The starting design is a nanobody that sits against a largely helical surface of the flagellar protein FliT from Methylobacter, using all three CDR loops and part of its framework.

Target sequence: MSAIAELLQQLDNFADLIGVAIESGDWDGLNDLLVNRQEVLLTLSTLALSDQERELAVRTMASIQSTDRQFLVIVQSQKETLQKQVASLAHDRKAVQAYQSE

Starting nanobody: DVQLVESGGGLVQAGGSLRLSCAASGFTFSDYLMYWGRQAPGKGREWVSGISKDGSVAAYASSVKGRFTISRDNAKNTLYLQMNNLKPEDTALYYCVKLKSPKFRPGRSLDEYSYWGQGTQVTVSS

Folding the sequences together gives this model.
């Protein structure tokens, strides 16, 4: 197997793990995955690719961009949920303070 | 029928090591991302570590990074977790976990989208 084909398969394998990290709320693990994936992308960028390998790399990059857009939507939704939870706690604290001050 | 059988847990001193195993059956093991989860007493389930279907990519929760190593042997349908430098906060029931489909689909709860084994108890004494 070519080193380039192995790198491209490795890039495809990141997407499922990134998805799991996002849904488990493991933001440090997500960051490590993104850093590691970037290192694979940089390694790939240093290699001379045949025309066939270049076409496969372009398709792989398009797939990564598409899945990253989906992941960003999920992350934004989780952020909005957390913001609502924090706002609810602040409201409860304000209601308690109003009661105590009469 | 999917079966995930964890083993290798036990009582160990802080700083010690354990190796967990998960024997998998009832599905094509090499088609699936696998991961370890854990649940400490009185707490929710926590993701620990995951590994891609071919073993080429692994990820770790920050609390275990550098101490735990996930691996798999697709010829033996077995998932492993090597746990070194164990701490009392690692005390938990450890679960082998399989996604319900070969690809993770965003927007679904991991609990709803995963099979969990019965678990193996790890207890770390100080």
């Amino acid at each position: 197997m070519s080193a380039i084909a192995e790198l491209l398969q490795q890039l495809d394998n990141f997407a499922d793990l990134i998805g799991v990290a996002i849904e488990s709320g493991d933001w440090d693990g997500l960051n490590d995955l993104l850093v590691n994936r970037q290192e694979v992308l940089l390694t790939l960028s240093t290699l001379a690719l045949s025309d066939q390998e270049r076409e496969l790399a372009v398709r792989t990059m398009a797939s990564i961009q598409s899945t990253d857009r989906q992941f960003l939507v999920i992350v934004q939704s989780q952020k909005e949920t957390l913001q609502k939870q924090v706002a609810s706690l602040a409201h409860d604290r304000k209601a308690v303070q109003a009661y105590q001050s009469e | 029928d999917v079966q995930l059988v964890e083993s290798g847990g036990g009582l160990v001193q802080a700083g010690g090591s354990l190796r967990l195993s998960c024997a998998a059956s009832g599905f094509t093991f090499s088609d699936y991302l696998m991961y370890w989860g854990r649940q400490a007493p009185g707490k929710g389930r926590e993701w620990v570590s995951g590994i891609s279907k071919d073993g080429s990519v692994a990820a770790y929760a920050s609390s275990v990074k550098g101490r735990f190593t996930i691996s798999r042997d697709n010829a033996k349908n077995t998932l492993y977790l090597q746990m070194n430098n164990l701490k009392p906060e690692d005390t938990a029931l450890y679960y082998c976990v399989k996604l319900k489909s070969p690809k993770f689909r965003p927007g679904r709860s991991l609990d709803e989208y995963s099979y969990w084994g019965q678990g193996t108890q790890v207890t770390v004494s100080s």

Numbering is sequential along each chain, not by an antibody scheme. The binder's CDR2 lies over target Asn13 and Leu17, while CDR3 covers target Val20 and Glu23. The structures and all changes in binding are computed, not measured.

## Step 1: Position 113

Binder Tyr113, in CDR3, has no lasting contact with FliT, so what does p.Tyr113Asn do? The variant is predicted to bind better, and the mutation is kept. Asn113 makes no lasting contact either, so the contacts do not explain the gain.

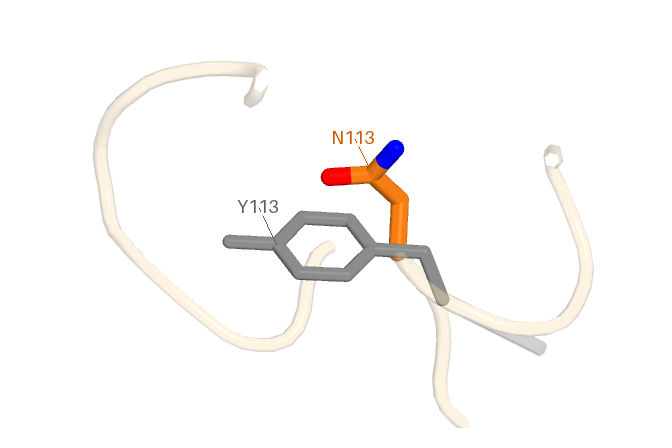
The p.Tyr113Asn site, with the old side chain gray and the new one orange; target residues, blue in close-ups, are too distant to appear. The close-ups each come from a single predicted structure, whose polar contacts are dashed; the discussion ignores those that don't recur across predictions.

## Step 2: Position 50

In CDR2, binder Gly50 only grazes target Leu17. What follows from p.Gly50Leu? It comes out behind the best design so far in the prediction, so glycine stays. Leu50 rests against target Leu17 and Val20, but other contacts go, including binder Trp47 with target Val20. The added bulk may displace its neighbours.

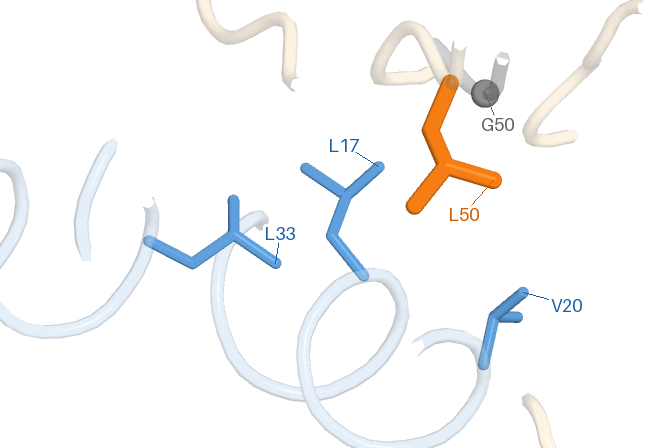
The p.Gly50Leu site with target Leu17, Val20 and Leu33.

## Step 3: Position 108

How does p.Arg108His fare, at a CDR3 residue that merely brushes target Glu23? Predicted binding is about the same, and arginine stays. Histidine's contact is equally faint, suggesting that neither contributes much.

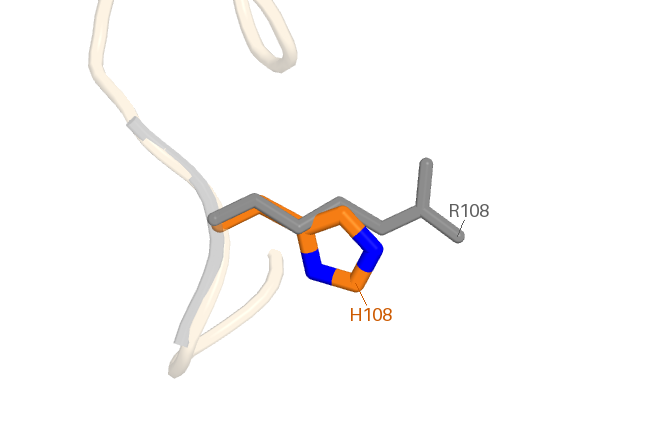
The p.Arg108His site, with no target residue near enough to draw.

## Step 4: Positions 50 and 110

Binder Leu110, in CDR3, lies against target Val20, Glu23 and Ser24, while binder Gly50 skims target Leu17. What comes of p.Gly50Ala/p.Leu110Thr? The pair is predicted to bind more weakly and is dropped. Ala50 adds no contact, and Thr110 hardly reaches target Glu23. Lost leucine packing is a plausible cause, though neither mutation is tested alone.

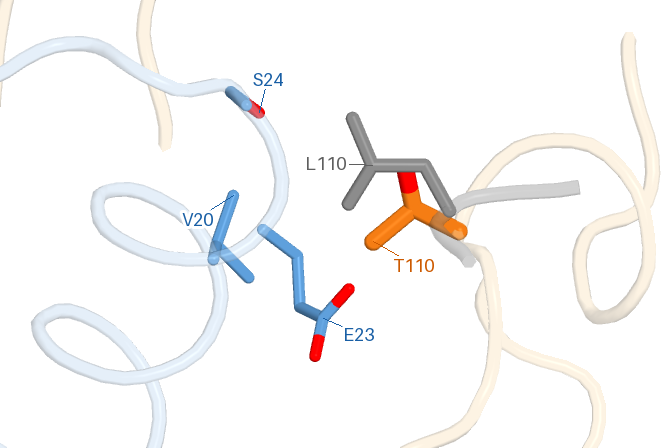
The p.Leu110Thr site with target Val20, Glu23 and Ser24.

## Step 5: Position 56

Binder Ser56, in CDR2, hydrogen-bonds to target Asn13 and has a backbone hydrogen bond with target Gln10. What does p.Ser56Asp change? The prediction is essentially level, and serine stays. Asp56 trades those bonds for packing on target Gln10, which may compensate, and binder Gly107 loses its backbone bond to target Glu23.

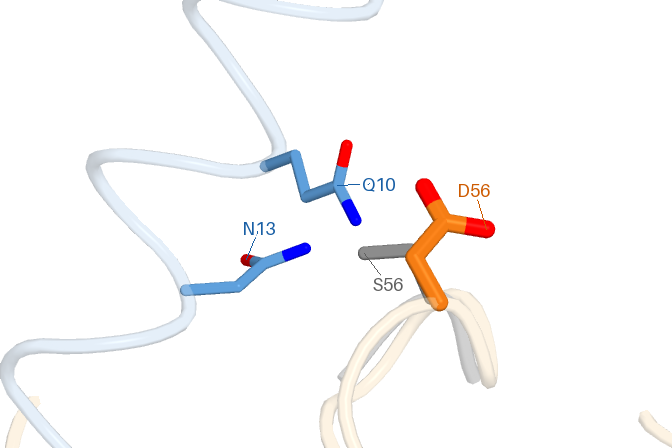
The p.Ser56Asp site with target Gln10 and Asn13.

## Step 6: Position 106

In CDR3, binder Pro106 leans on target Phe71. What happens with p.Pro106Lys? It underperforms in silico and is set aside. Lysine reaches target Thr67, Gln70, Phe71 and Ile74, yet binder Ser56 and Gly107 lose backbone hydrogen bonds to FliT. Proline's rigid ring may hold a loop shape worth more than the extra reach.

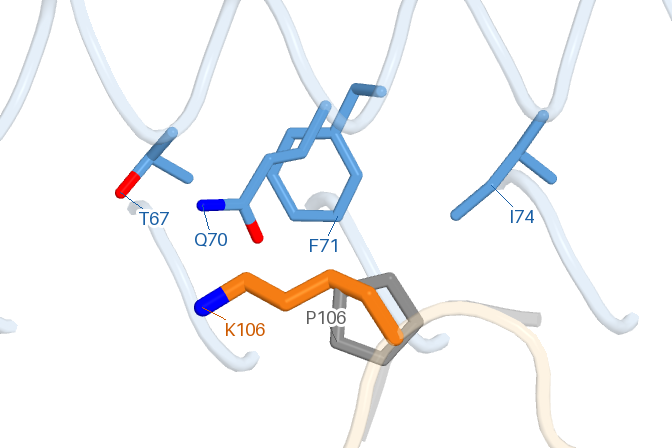
The p.Pro106Lys site with target Thr67, Gln70, Phe71 and Ile74.

## Step 7: Position 110

What if p.Leu110Phe puts an aromatic ring where leucine meets target Val20, Glu23 and Ser24? The variant is expected to be a much weaker binder, so leucine stays. It cannot be placed reliably on FliT, leaving no contacts to read. Perhaps this patch needs leucine's shape as well as its hydrophobicity.

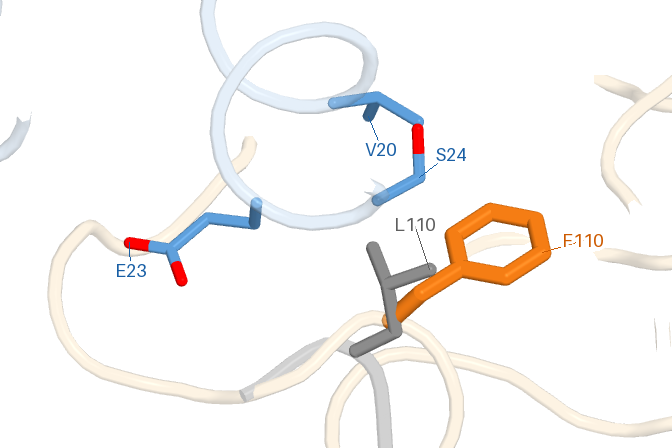
The p.Leu110Phe site with target Val20, Glu23 and Ser24.

## Step 8: Position 33

The binder's Leu33, in CDR1, sits against target Asp16 and Leu17. How does p.Leu33Gln do? It is predicted to bind far worse and is discarded. No dependable arrangement of the complex emerges. A polar amide probably pays a price for shedding water beside a hydrophobic surface.

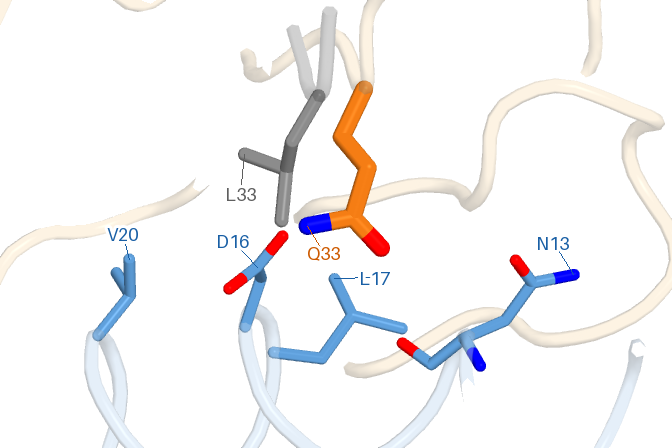
The p.Leu33Gln site with target Asn13, Asp16, Leu17 and Val20.

## Step 9: Position 103

Binder Lys103, in CDR3, makes only glancing contact with target Asp12 and Asp16. What does p.Lys103Arg bring? It is predicted to bind more tightly and joins Asn113 in the best design so far. Arg103 forms salt bridges with both aspartates, hydrogen-bonds to the backbone of target Asp12 and packs against target Asp16, although binder Gly107 loses its bond to target Glu23. The charge is unchanged, so arginine's reach and broad guanidinium group probably make the difference.

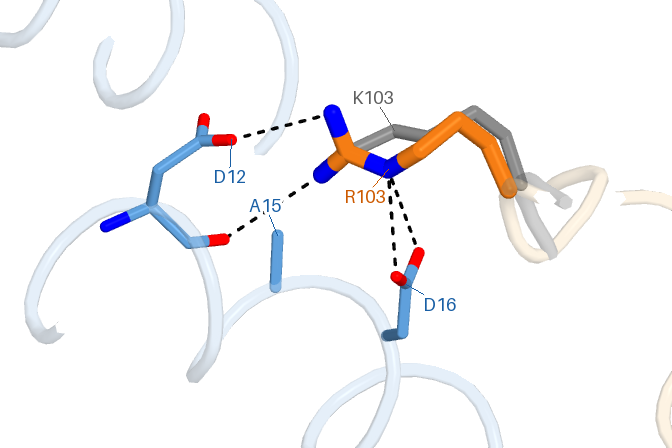
The p.Lys103Arg site with target Asp12, Ala15 and Asp16.

## Step 10: Positions 107 and 110

Binder Gly107 now just brushes target Glu23 and Ile74, while binder Leu110 covers target Val20, Glu23 and Ser24. Where does p.Gly107Trp/p.Leu110Asn land? It comes out far behind in the prediction and is dropped. Trp107 scarcely meets target Gln70, Asn110 retains only target Glu23, and binder Arg103 lets go of target Asp12. Lost packing, a distorted loop or both could be responsible.

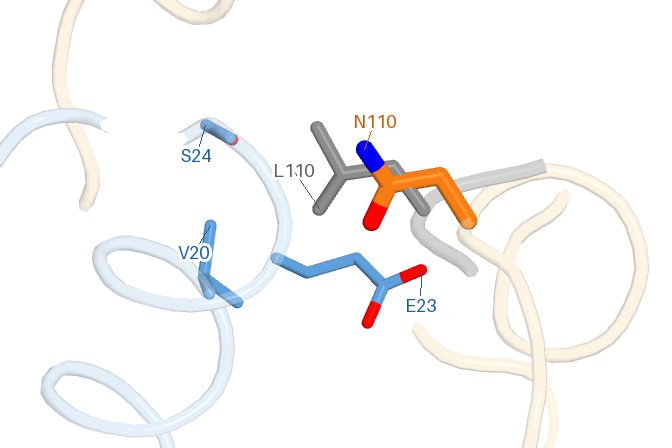
The p.Leu110Asn site with target Val20, Glu23 and Ser24.

## Step 11: Position 53

In CDR2, binder Lys53 lightly touches target Gln9 and Asn13. What is the effect of p.Lys53Pro? The variant is predicted to bind worse and is not adopted. Pro53 grazes target Asn13 and binder Val57 gains packing there, but binder Arg103 loses its salt bridge to target Asp12, which may outweigh that gain.

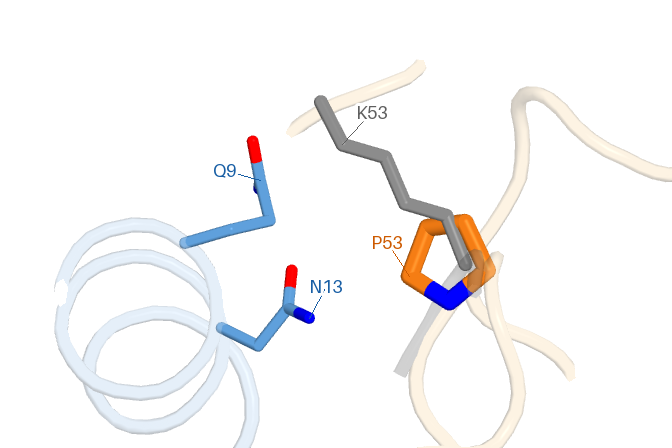
The p.Lys53Pro site with target Gln9 and Asn13.

## Step 12: Positions 50 and 108

Binder Gly50 and Arg108 have marginal contact with target Leu17 and Glu23, respectively. What about p.Gly50Lys/p.Arg108Lys? The pair underperforms badly in silico, gives no trustworthy placement and is abandoned. A long, charged side chain at position 50 is the likelier cause, since every replacement tried there accompanies a loss, but the mutations are not separated.

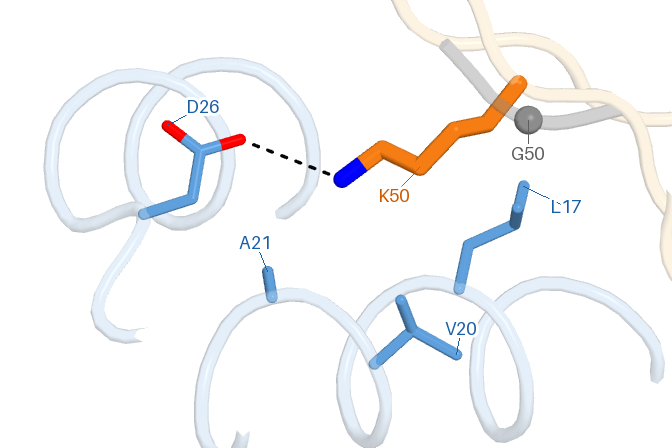
The p.Gly50Lys site with target Leu17, Val20, Ala21 and Asp26.

## Step 13: Positions 53 and 102

Binder Lys53 skims target Gln9 and Asn13, and binder Pro102, in CDR3, skims target Asp16. How does p.Lys53Pro/p.Pro102Lys fare? This design is expected to be a stronger binder, and both mutations are kept. The new residues hardly touch FliT, but binder Val57, Ala59 and Leu99 gain packing on target Asn13, Leu17 and Asp16, respectively, suggesting that the loops settle differently. Since Pro53 alone loses ground, Lys102 makes the difference here, though whether it needs Pro53 is untested.

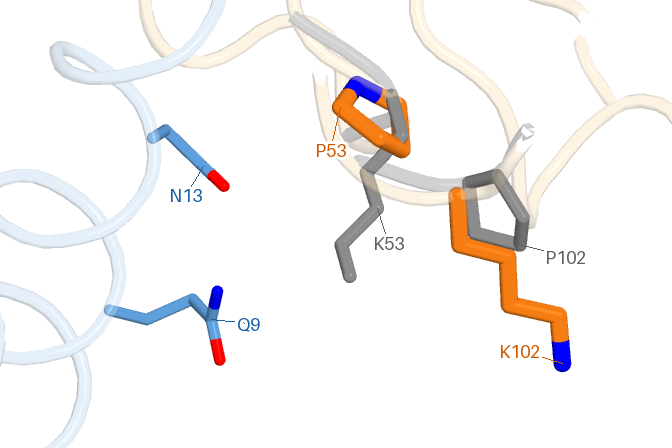
The p.Lys53Pro/p.Pro102Lys sites with target Gln9 and Asn13.

## Step 14: Positions 52 and 110

Binder Ser52, in CDR2, rests on target Asn13, and binder Leu110 on target Val20, Glu23 and Ser24. What does p.Ser52Asn/p.Leu110Gln do? It is predicted to bind far more weakly and is rejected. With no reliable structure, crowding at position 52 and lost hydrophobic packing at 110 remain guesses.

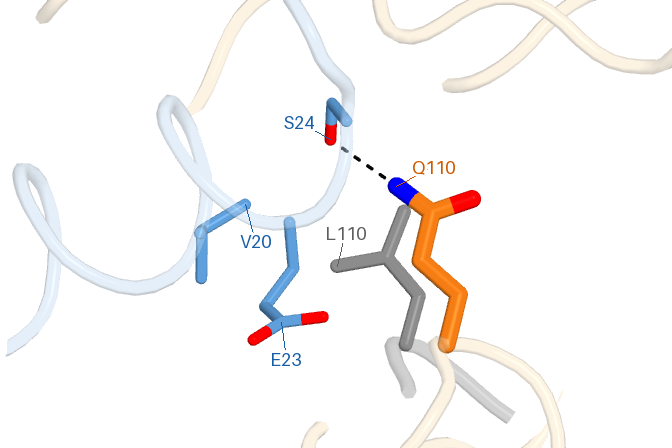
The p.Leu110Gln site with target Val20, Glu23 and Ser24.

## Step 15: Position 103

With binder Arg103 bridging target Asp12 and Asp16, what follows from p.Arg103Thr? The variant comes out behind in the prediction, so arginine stays. Short, neutral threonine only just reaches target Asp16. New framework contacts, from binder Trp47 to target Ser24 and binder Ser62 to target Asp28, apparently cannot replace the salt bridges.

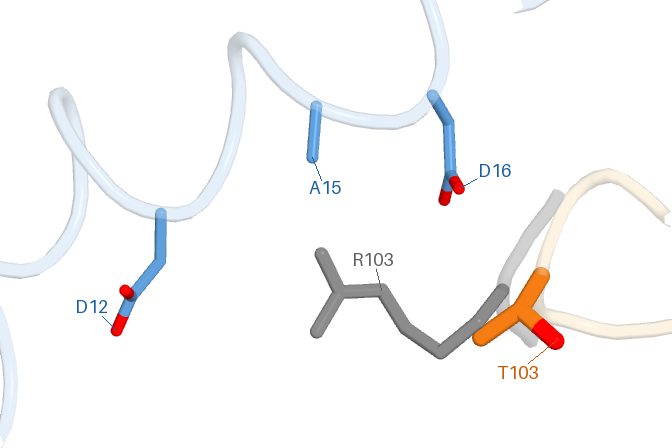
The p.Arg103Thr site with target Asp12, Ala15 and Asp16.

## Step 16: Positions 106 and 110

Binder Pro106 now meets target Gln70 and Phe71, and binder Leu110 still covers target Val20, Glu23 and Ser24. How does p.Pro106Val/p.Leu110Gln compare? It is predicted to bind worse and is not kept. Val106 lies against target Gln70 and Ile74, while Gln110 packs on target Glu23 and forms a backbone hydrogen bond with it. Their lost contacts with target Phe71 and Val20 may explain the result, though the blame cannot be divided.

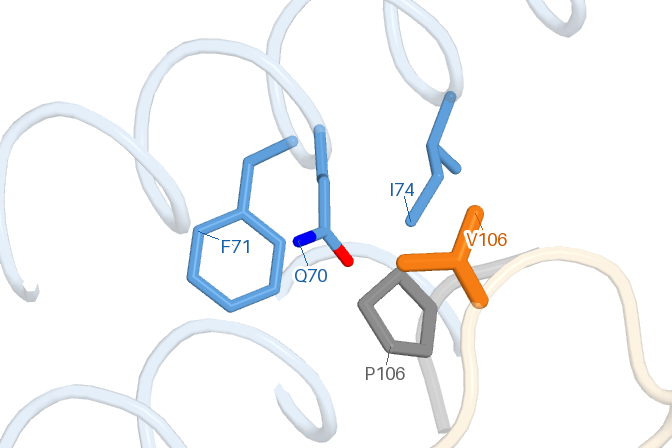
The p.Pro106Val site with target Gln70, Phe71 and Ile74.

## What FliT wants from a binder

The best design overall carries p.Lys53Pro/p.Pro102Lys/p.Lys103Arg/p.Tyr113Asn. It is predicted to bind far better than the start, with moderate confidence in the modelled interface.

Final nanobody: DVQLVESGGGLVQAGGSLRLSCAASGFTFSDYLMYWGRQAPGKGREWVSGISPDGSVAAYASSVKGRFTISRDNAKNTLYLQMNNLKPEDTALYYCVKLKSKRFRPGRSLDENSYWGQGTQVTVSS

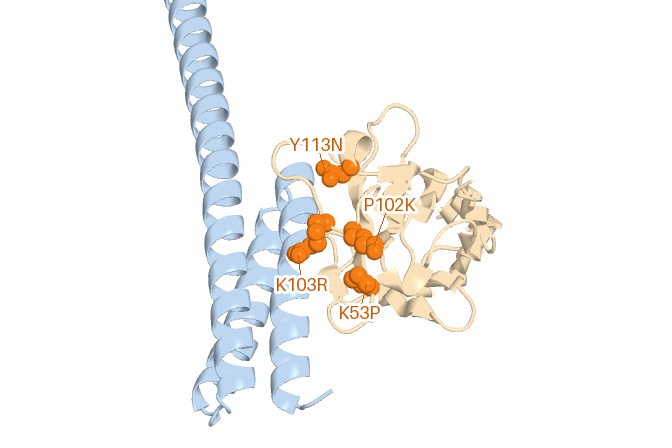
The final complex, with FliT pale blue, the binder pale orange and the side chains that differ from the start as orange spheres.

The predictions favor a binder that covers target Leu17 and Val20 with hydrophobic side chains and meets target Asp12 and Asp16 with arginine at position 103. Binder Leu33 and Leu110 supply that cover alongside Trp47, Val57 and Phe104, though the latter three are never varied. Around them, binder Asp54 and Ser56 hydrogen-bond to target Asn13, and binder Lys65 pairs with target Asp32.

Within the binder, the predictions also favor keeping Gly50 and Pro106, adopting Asn113, and combining Pro53 with Lys102. They argue against added bulk at 50, glutamine at 33, threonine at 103, Pro53 on its own and phenylalanine at 110. Polar residues at 110 also look unfavorable, although they are tried only alongside other mutations.